Student: The target is a YcfL family protein from Ferrimonas, possibly just one domain, with this sequence: MRALILGLLLVIGGCSSQTAGIAVRSDTTEVRVDSYAVADDITLAEVKQRNVGGMLQGSALIISTTSTDRYWQYKFTFFDVEGFPIEVDSSNWVPLNLHGGEQRALQATANNAGAISFELVVRPATDE

The site spans strands, loops and a short helical stretch. The starting antibody Fv is: VH: EVQLQQSGAELVRPGALVKLSCKASGFDEEDPLTHWVKQRPEQGLELIGWIFTDPDKPIYDPKFQDKASITADTSSNTAYLQLSSLTSEDTAVYYCARREKKARLYWGQGTTLTVSS VL: DIKMTQSPSSMSASLGESVTITCKASRDIYDALSWYQQKPWKSPKTLIYYADNLVDGVPSRFSGSGSGQDYSLTISSLESDDTATYYCLQNLFAIYTFGSGTKLELK

Backbone model:
């Protein structure tokens, strides 16, 4: 299902690509919605970060709000103090099979000591 | 043709326990979420919580976590709201509601609960 | 989490007038907002979903507008049948928050 984006196409200066999913940044903890269908079926909560061995570790709780099993993928992207993404090309989509009603902790650790924040994106599994 | 049929009115004493039911029929199985909503006389609507019909995994508004217990029976497509330690504050109409076409709620007829000594 | 601030809490208006009811969300809700009509002793009835989509069978004098955090229900050319309480509801992430309601009375 596609969103009505006719009025939004004129404001293509966003910080992230359209992913047809949902996203959250650690600094705002507000969940951004790029797909209403995804927002009907999952959400993100308990967005946290800490330093482990000098590296930033990010976490969030994904919550299924549907009763059916769904196949998702998620990706963490880390940012430096100036807001630039770090090691974007090495970030990978991680598959996630989420049972109906399941709550699961998602975690990632940055490989660069300059990371101070993260973004987590979740979208339906695709043939990418 | 979707239908939500709620159990009949209840008159109970303070301190009692009551279990209300909401039977669904005709809904698309993709949207099995049943919501419970409280409305006190002359007041607005308050979400109590919601549940999947399978598996039985309720989510509550924090102010109802110690008052309400939401369950479901997938085989009968029925959701239940149990209220404990009843007081006059629990006197209200209780609605169940379920998503139709994902974007809109279909509402049951409501169940009136009166807590009276 | 998401707070909905609905105003006004009540209003009186004459037949044929146009009225507007507003709801403000505490965050962007991406048009995940519905408007409900509740008449005395009846369950709520959906008027509008996804901010501006009119439910089939609802008179076209009802319209919804808004985006982001700010949403409005407009009833043009009021009729006696429009005496009711009106609620907004945000349904982002299927975790619903209701506005406090607007009681509309006709003269």
């Amino acid at each position: 299902m596609r969103a009505l984006i006719l009025g939004l196409l004129l404001v293509i200066g966003g910080c992230s690509s359209q992913t047809a999913g949902i996203a959250v940044r650690s600094d705002t903890t507000e969940v951004r919605v790029d797909s209403y269908a995804v927002a009907d079926d999952i959400t993100l909560a308990e967005v946290k970060q800490r330093n482990v061995g000098g590296m930033l570790q990010g976490s969030a709780l994904i919550i299924s709000t549907t009763s059916t099993d769904r196949y998702w993928q998620y990706k963490f992207t880390f940012f430096d103090v100036e807001g630039f993404p770090i090691e974007v090309d090495s970030s990978n989509w991680v598959p996630l099979n989420l049972h109906g009603g399941e709550q699961r902790a998602l975690q990632a650790t940055a490989n660069n000591a300059g990371a101070i924040s993260f973004e987590l994106v979740v979208r339906p599994a695709t043939d990418e | 043709e979707v239908q939500l049929q709620q159990s009949g009115a209840e008159l109970v004493r303070p301190g009692a326990l009551v279990k209300l039911s909401c039977k669904a029929s005709g809904f698309d199985e993709e949207d099995p979420l049943t919501h419970w909503v409280k409305q006190r006389p002359e007041q607005g609507l308050e979400l109590i919580g919601w549940i999947f019909t399978d598996p039985d995994k309720p989510i509550y508004d924090p102010k109802f976590q110690d008052k309400a217990s939401i369950t479901a029976d997938t085989s009968s497509n029925t959701a239940y709201l149990q209220l404990s330690s009843l007081t006059s504050e629990d006197t209200a109409v209780y609605y169940c509601a379920r998503r139709e076409k994902k974007a809109r709620l279909y509402w049951g007829q409501g169940t009136t609960l009166t807590v009276s000594s | 989490d998401i707070k909905m601030t609905q105003s006004p809490s009540s209003m009186s208006a004459s037949l044929g007038e146009s009225v507007t009811i507003t709801c403000k969300a505490s965050r962007d809700i991406y048009d995940a907002l519905s408007w409900y009509q509740q008449k005395p002793w009846k369950s709520p009835k959906t008027l509008i979903y996804y901010a501006d989509n009119l439910v089939d069978g609802v008179p076209s004098r009802f319209s919804g507008s808004g985006s982001g955090q700010d949403y409005s229900l407009t009833i043009s050319s009021l009729e006696s049948d429009d005496t009711a309480t009106y609620y907004c509801l945000q349904n982002l992430f299927a975790i619903y928050t209701f506005g406090s309601g607007t009681k509309l009375e006709l003269k």

Tutor: Every structure and binding effect here is computed, not measured. H: and L: mark the heavy and light chains, each numbered sequentially; unprefixed residues are the target's. Initially, the heavy chain covers T65 to S67 and G101, while the light chain meets E30 to V33, Y36, A39 and T43. Each mutant is compared with the template, the best design so far.

Student: H:F52 rests against T65, T66, S67 and G101, and H:P55 grazes G100. What does H:F52H/H:P55S do?

Tutor: Predicted affinity rises, making this the template. H:H52 keeps most of the packing and hydrogen-bonds to the T66 and G101 backbones, while H:S55 brushes G101 and Q103. A polar ring probably suits this exposed backbone, though either mutation could contribute.

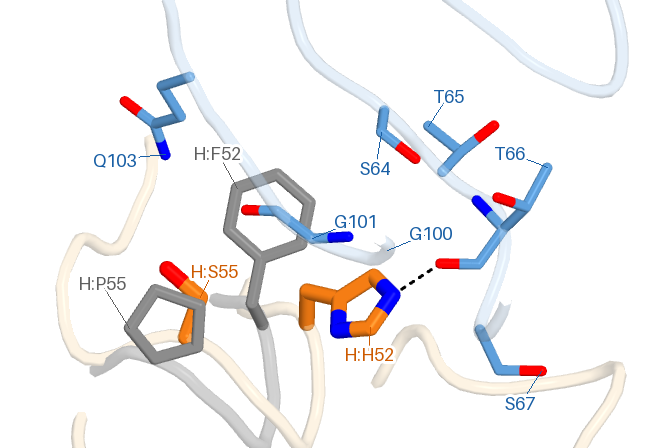
H:F52H/H:P55S near T66 and G101, with old side chains gray, new ones orange and target residues blue. Each close-up shows one of several predicted models, with close polar atoms joined by dashes; the text follows the consensus of the predictions, so the two can differ.

Student: And H:I59S/L:Y50K? H:I59 touches I63; L:Y50 lies against Y36 and hydrogen-bonds to D40.

Tutor: The predicted effect is neutral, so the template stays. Neither replacement holds a steady contact. Gains elsewhere, including a hydrogen bond from H:D54 to S67, may compensate.

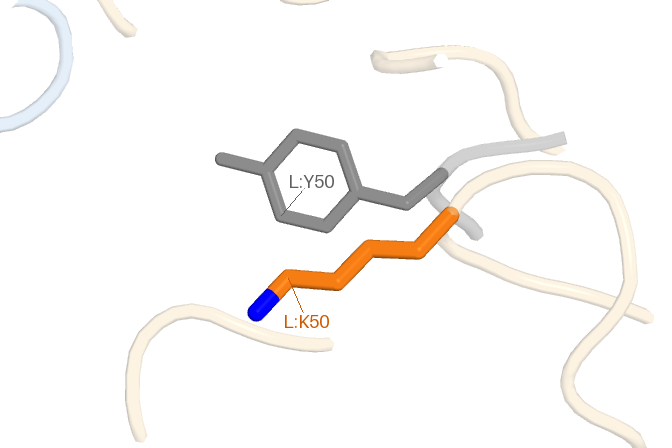
L:Y50K, with no target residue close enough to draw.

Student: What about H:E30Q/H:L33H/H:D54H? H:L33 packs against T65, and both acids skim S67.

Tutor: Predicted affinity falls sharply, and the model cannot place the antibody reliably. Replacing the leucine with a polar ring may disrupt its fit, but the other mutations could also be responsible.

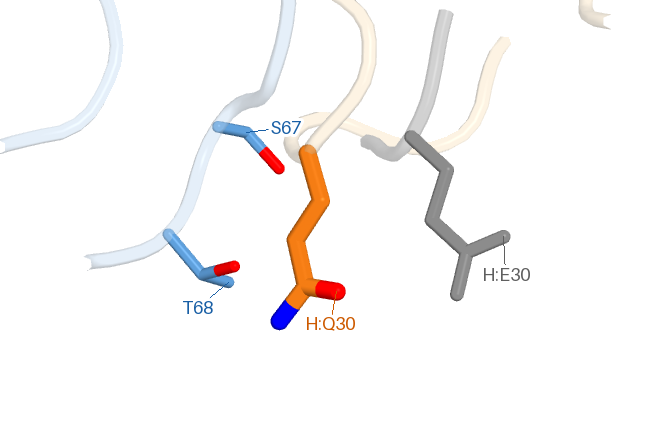
H:E30Q beside S67 and T68, overlaid on the template's pose.

Student: L:R27 now barely reaches T28 and T29, and L:F93 sits on V31. How does L:R27Y/L:F93D fare?

Tutor: It is far less likely to bind, by the model, and has no dependable pose. Putting a charge against hydrophobic V31 is a plausible cause, though it is not tested alone.

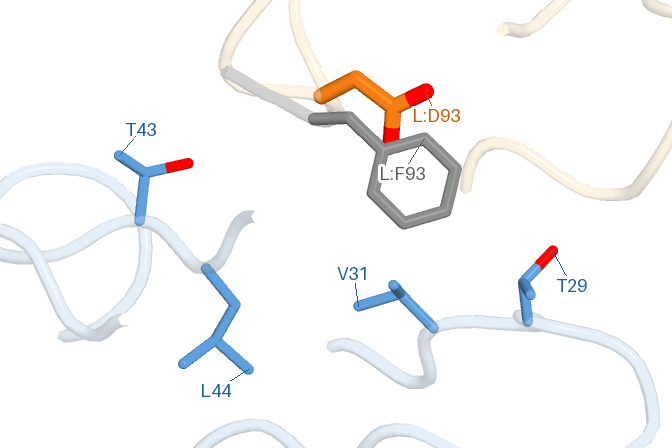
L:F93D near V31, T43 and L44, overlaid on the template's pose.

Student: H:A103R/L:A32L replaces alanines that have no steady target contact. What happens?

Tutor: The predicted effect is positive, and both are carried forward. L:L32 reaches Y36, and H:R103 just touches D40. H:K102 also meets D40, although H:R99 loses its salt bridge there. Longer side chains may be filling unused space.

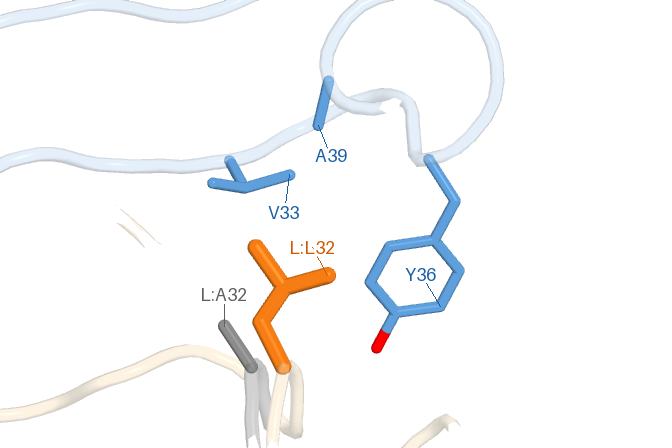
L:A32L beside V33, Y36 and A39.

Student: In this template, L:R27 packs against T29 and hydrogen-bonds to it. What of L:R27M?

Tutor: Predicted affinity holds level, and the template is unchanged. Methionine gives up those bonds and leans on E30, suggesting that arginine's charge is dispensable here.

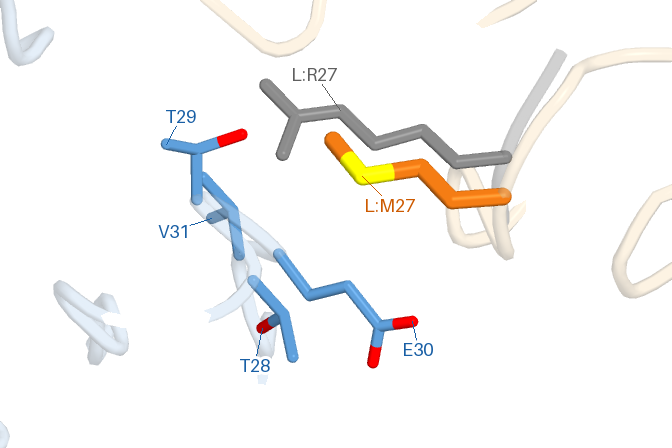
L:R27M near T29 and E30.

Student: Take H:I59N/L:Y30N. H:I59 contacts I63, while L:Y30 covers V31 to V33 and bonds to Y36 through its own backbone.

Tutor: The model finds it about as likely to bind, so it is not adopted. L:N30 hydrogen-bonds to the V31 and V33 backbones, while H:N59 only grazes I63 and Q103. New polar bonds may offset lost packing.

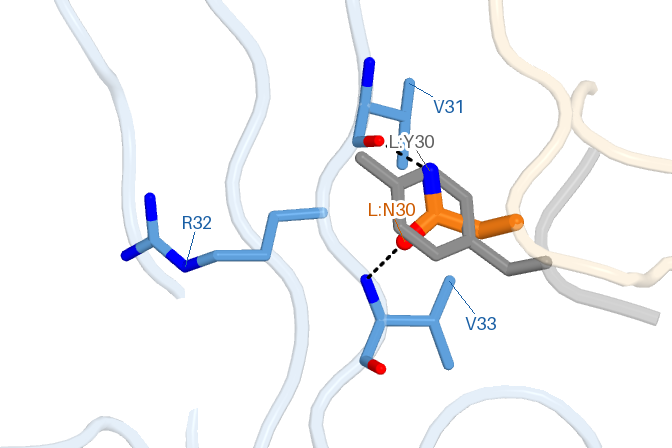
L:Y30N alongside V31, R32 and V33.

Student: And H:H52F/H:K57V? H:H52 bonds to the T66 and G101 backbones; H:K57 touches Q103 and bonds to it through its backbone.

Tutor: Predicted affinity falls. Valine preserves the Q103 contacts, whereas phenylalanine packs against the loops but cannot make histidine's hydrogen bonds. That points toward H:H52F, without isolating it.

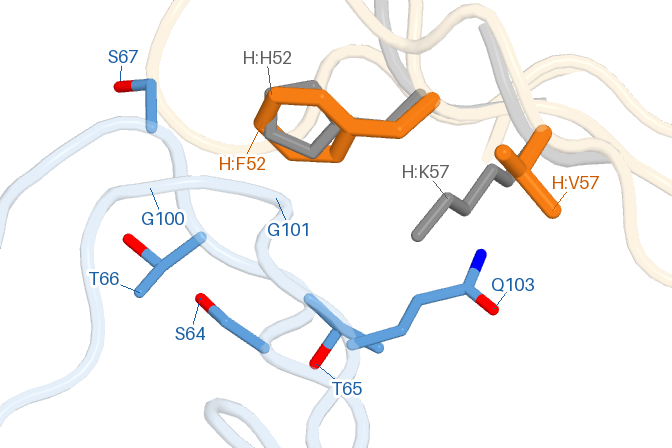
H:H52F/H:K57V near T66, G101 and Q103.

Student: What if H:I59F/L:Y50A replaces the residues touching I63, Y36 and D40?

Tutor: The predicted effect is negative. Neither new residue keeps a steady contact, and H:W50 leaves T43. The earlier mutant at these positions loses the same direct contacts without a predicted cost, so those losses alone do not explain it.

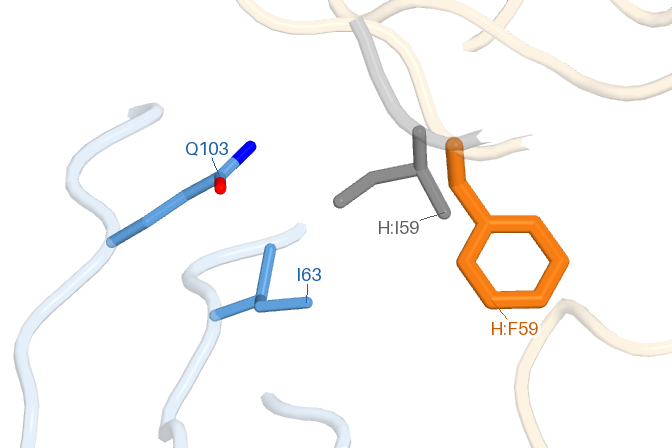
H:I59F near I63 and Q103.

Student: H:E30 hydrogen-bonds to S67, and H:H52 to the T66 and G101 backbones. How about H:E30D/H:H52Y?

Tutor: This mutant is less likely to bind, by the model. H:D30 bonds to S67 and T68, but H:Y52 loses the backbone bonds and the packing on T65 and T66. As with phenylalanine, the larger ring seems a poor substitute for histidine.

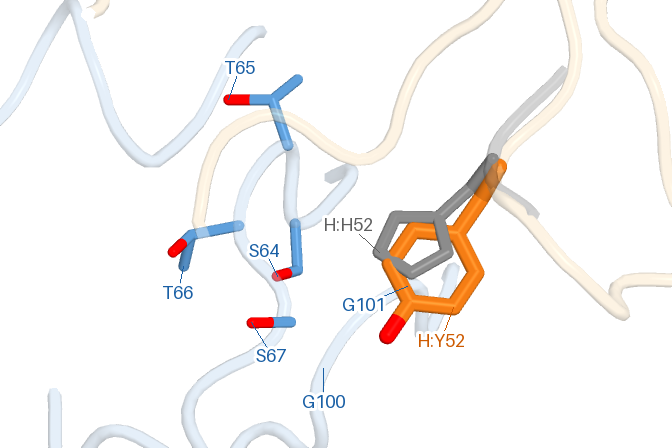
H:H52Y near T65, T66, S67 and G101.

Student: Consider H:E29T/H:L33M/H:I59Q. The backbone of H:E29 bonds to S67, H:L33 meets T65, and H:I59 meets I63.

Tutor: Predicted affinity drops steeply, with no trustworthy pose. Position H:59 tolerates serine and asparagine in other mutants, while H:L33 is again replaced in a severe loss. Suspicion falls on that leucine's fit, though the cause remains uncertain.

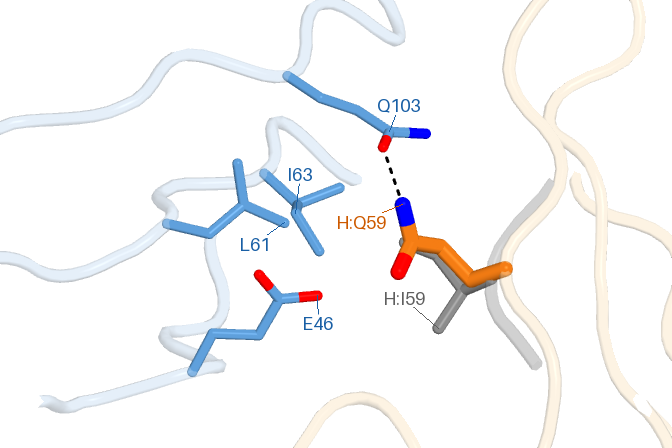
H:I59Q near L61, I63 and Q103.

Student: H:P32 lightly touches T65 to S67, next to H:L33 on T65. What does H:P32S/H:L33Y give?

Tutor: A strongly negative predicted effect, with no reliable placement. Tyrosine may crowd T65, and losing proline may loosen the loop. Every mutant replacing H:L33 fares badly, but each carries other mutations.

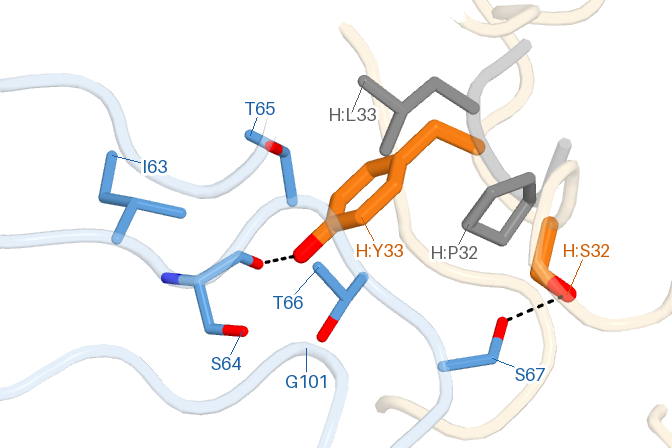
H:P32S/H:L33Y beside T65, T66 and S67.

Student: What about H:K57R alone, where lysine has its packing and backbone bond with Q103?

Tutor: Predicted affinity hardly moves, and the template stands. Arginine keeps those contacts and adds a side-chain hydrogen bond to Q103, while L:L32 loses Y36. An extra bond need not bring a net gain.

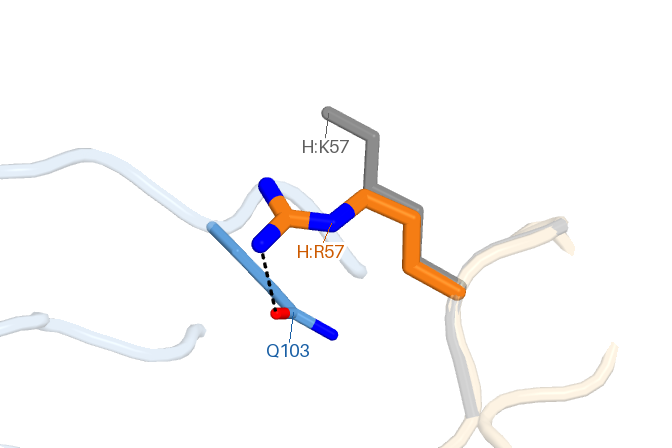
H:K57R next to Q103.

Student: H:E30D/L:R27F changes the residues hydrogen-bonding to S67 and T29, respectively. What is the result?

Tutor: It is more likely to bind, by the model, and becomes the template. L:F27 lies against E30, and H:D30 brushes S67 and R70. These contacts do not readily explain the gain. However, H:E30D appearing here strengthens the case against H:H52Y earlier.

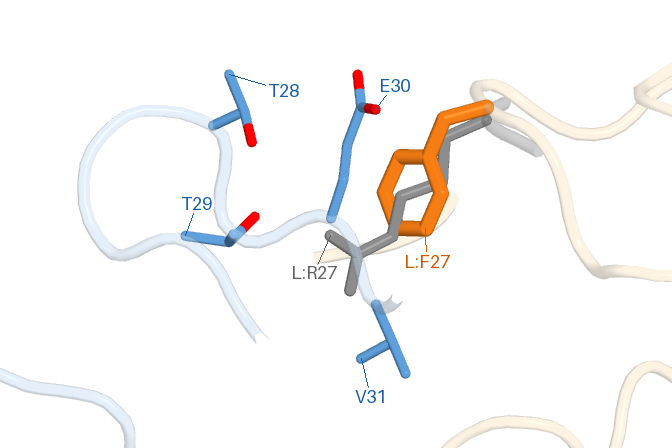
L:R27F near T29 and E30.

Student: H:R103 now forms a salt bridge with D40 and bonds to the A39 backbone; L:A94 touches T43. What about H:R103A/L:A94L?

Tutor: Predicted affinity falls a long way. H:A103 has no steady contact, and although L:L94 still touches T43, H:W50 no longer does. Losing the charge pair probably hurts, and leucine's bulk may add to the cost.

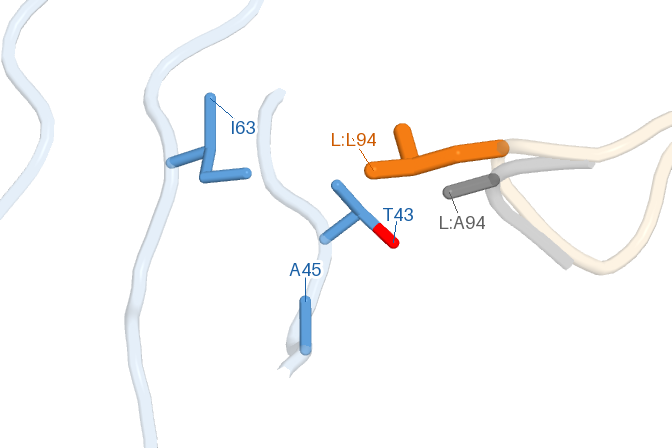
L:A94L near T43, A45 and I63.

Student: L:Y30 packs against R32 and V33, with its backbone bonded to Y36. What does L:Y30S do?

Tutor: Predicted affinity rises, giving a new template, and this mutation alone earns the credit. Serine touches V31 and V33 and hydrogen-bonds to the V33 backbone, while L:L32 also reaches V33. A small polar residue probably lets the loop settle against the strand. Asparagine bonds similarly, but its accompanying mutation may have masked a benefit.

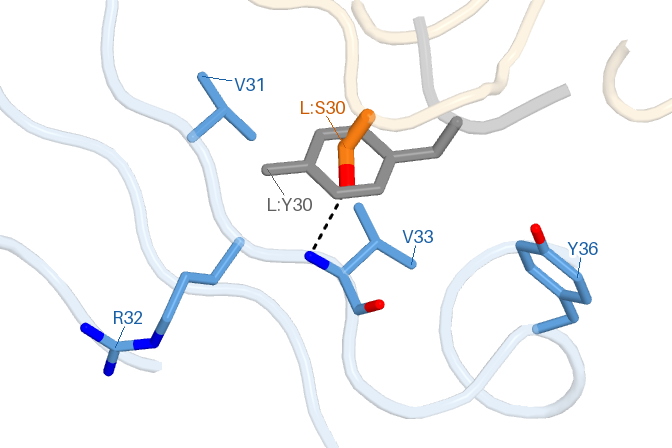
L:Y30S beside V31, R32, V33 and Y36.

Student: And H:P58T/L:F27R/L:L92A? H:P58 has no steady contact, L:F27 now rests on T29, and L:L92 touches V31 and bonds to T43 through its backbone.

Tutor: The predicted effect is positive, and all three are kept. H:T58 takes over the backbone bond to Q103 from H:K57, L:R27 bonds to T28 and T29, and L:A92 still touches V31. H:D30 also gains a salt bridge with R70. The added polar contacts may help, but no single mutation can be credited.

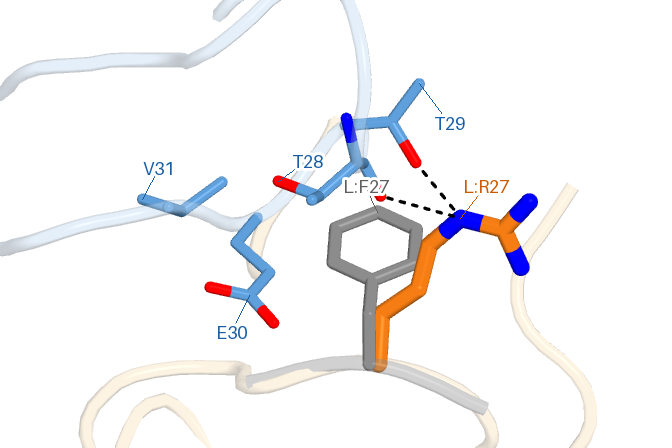
L:F27R near T28, T29 and E30.

Student: Which design comes out best overall?

Tutor: That last mutant, with a confident modelled interface and predicted affinity far above the start. It carries H:E30D/H:F52H/H:P55S/H:P58T/H:A103R and L:Y30S/L:A32L/L:L92A, with L:R27 restored. Its sequence is: VH: EVQLQQSGAELVRPGALVKLSCKASGFDEDDPLTHWVKQRPEQGLELIGWIHTDSDKTIYDPKFQDKASITADTSSNTAYLQLSSLTSEDTAVYYCARREKKRRLYWGQGTTLTVSS VL: DIKMTQSPSSMSASLGESVTITCKASRDISDLLSWYQQKPWKSPKTLIYYADNLVDGVPSRFSGSGSGQDYSLTISSLESDDTATYYCLQNAFAIYTFGSGTKLELK

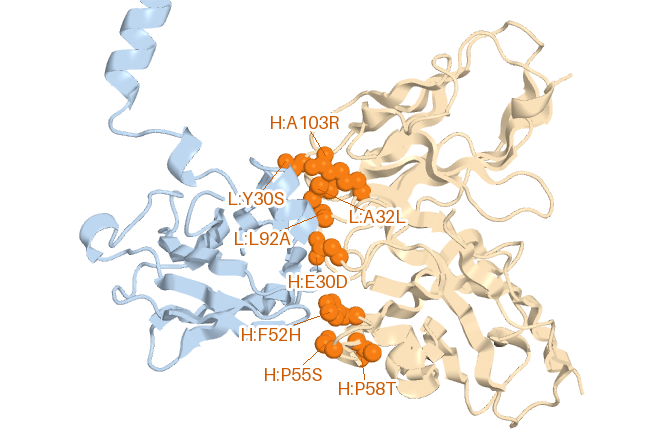
The final complex, target pale blue and binder pale orange, with side chains that differ from the start as orange spheres.

Student: What does this target want from a binder?

Tutor: The predictions favor a compact polar ring, H:H52, bonding to the T66 and G101 backbones, with leucine at H:33 against T65. Acidic D40 and D41 suit the positive side chains of H:R103 and H:K102, while R70 pairs with H:D30.

On the light chain, they favor small polar L:S30 against the V33 backbone, the best-isolated gain, and hydrophobic L:L32 and L:F93 against V33 and the V24, V31 and L44 patch. L:27 accepts several large side chains, and H:57 takes lysine or arginine.

They argue against larger rings at H:52, replacing H:L33, a charge at L:93, and trimming H:R103 while enlarging L:A94. Those warnings all come from combined mutations, so the blame for each remains an inference.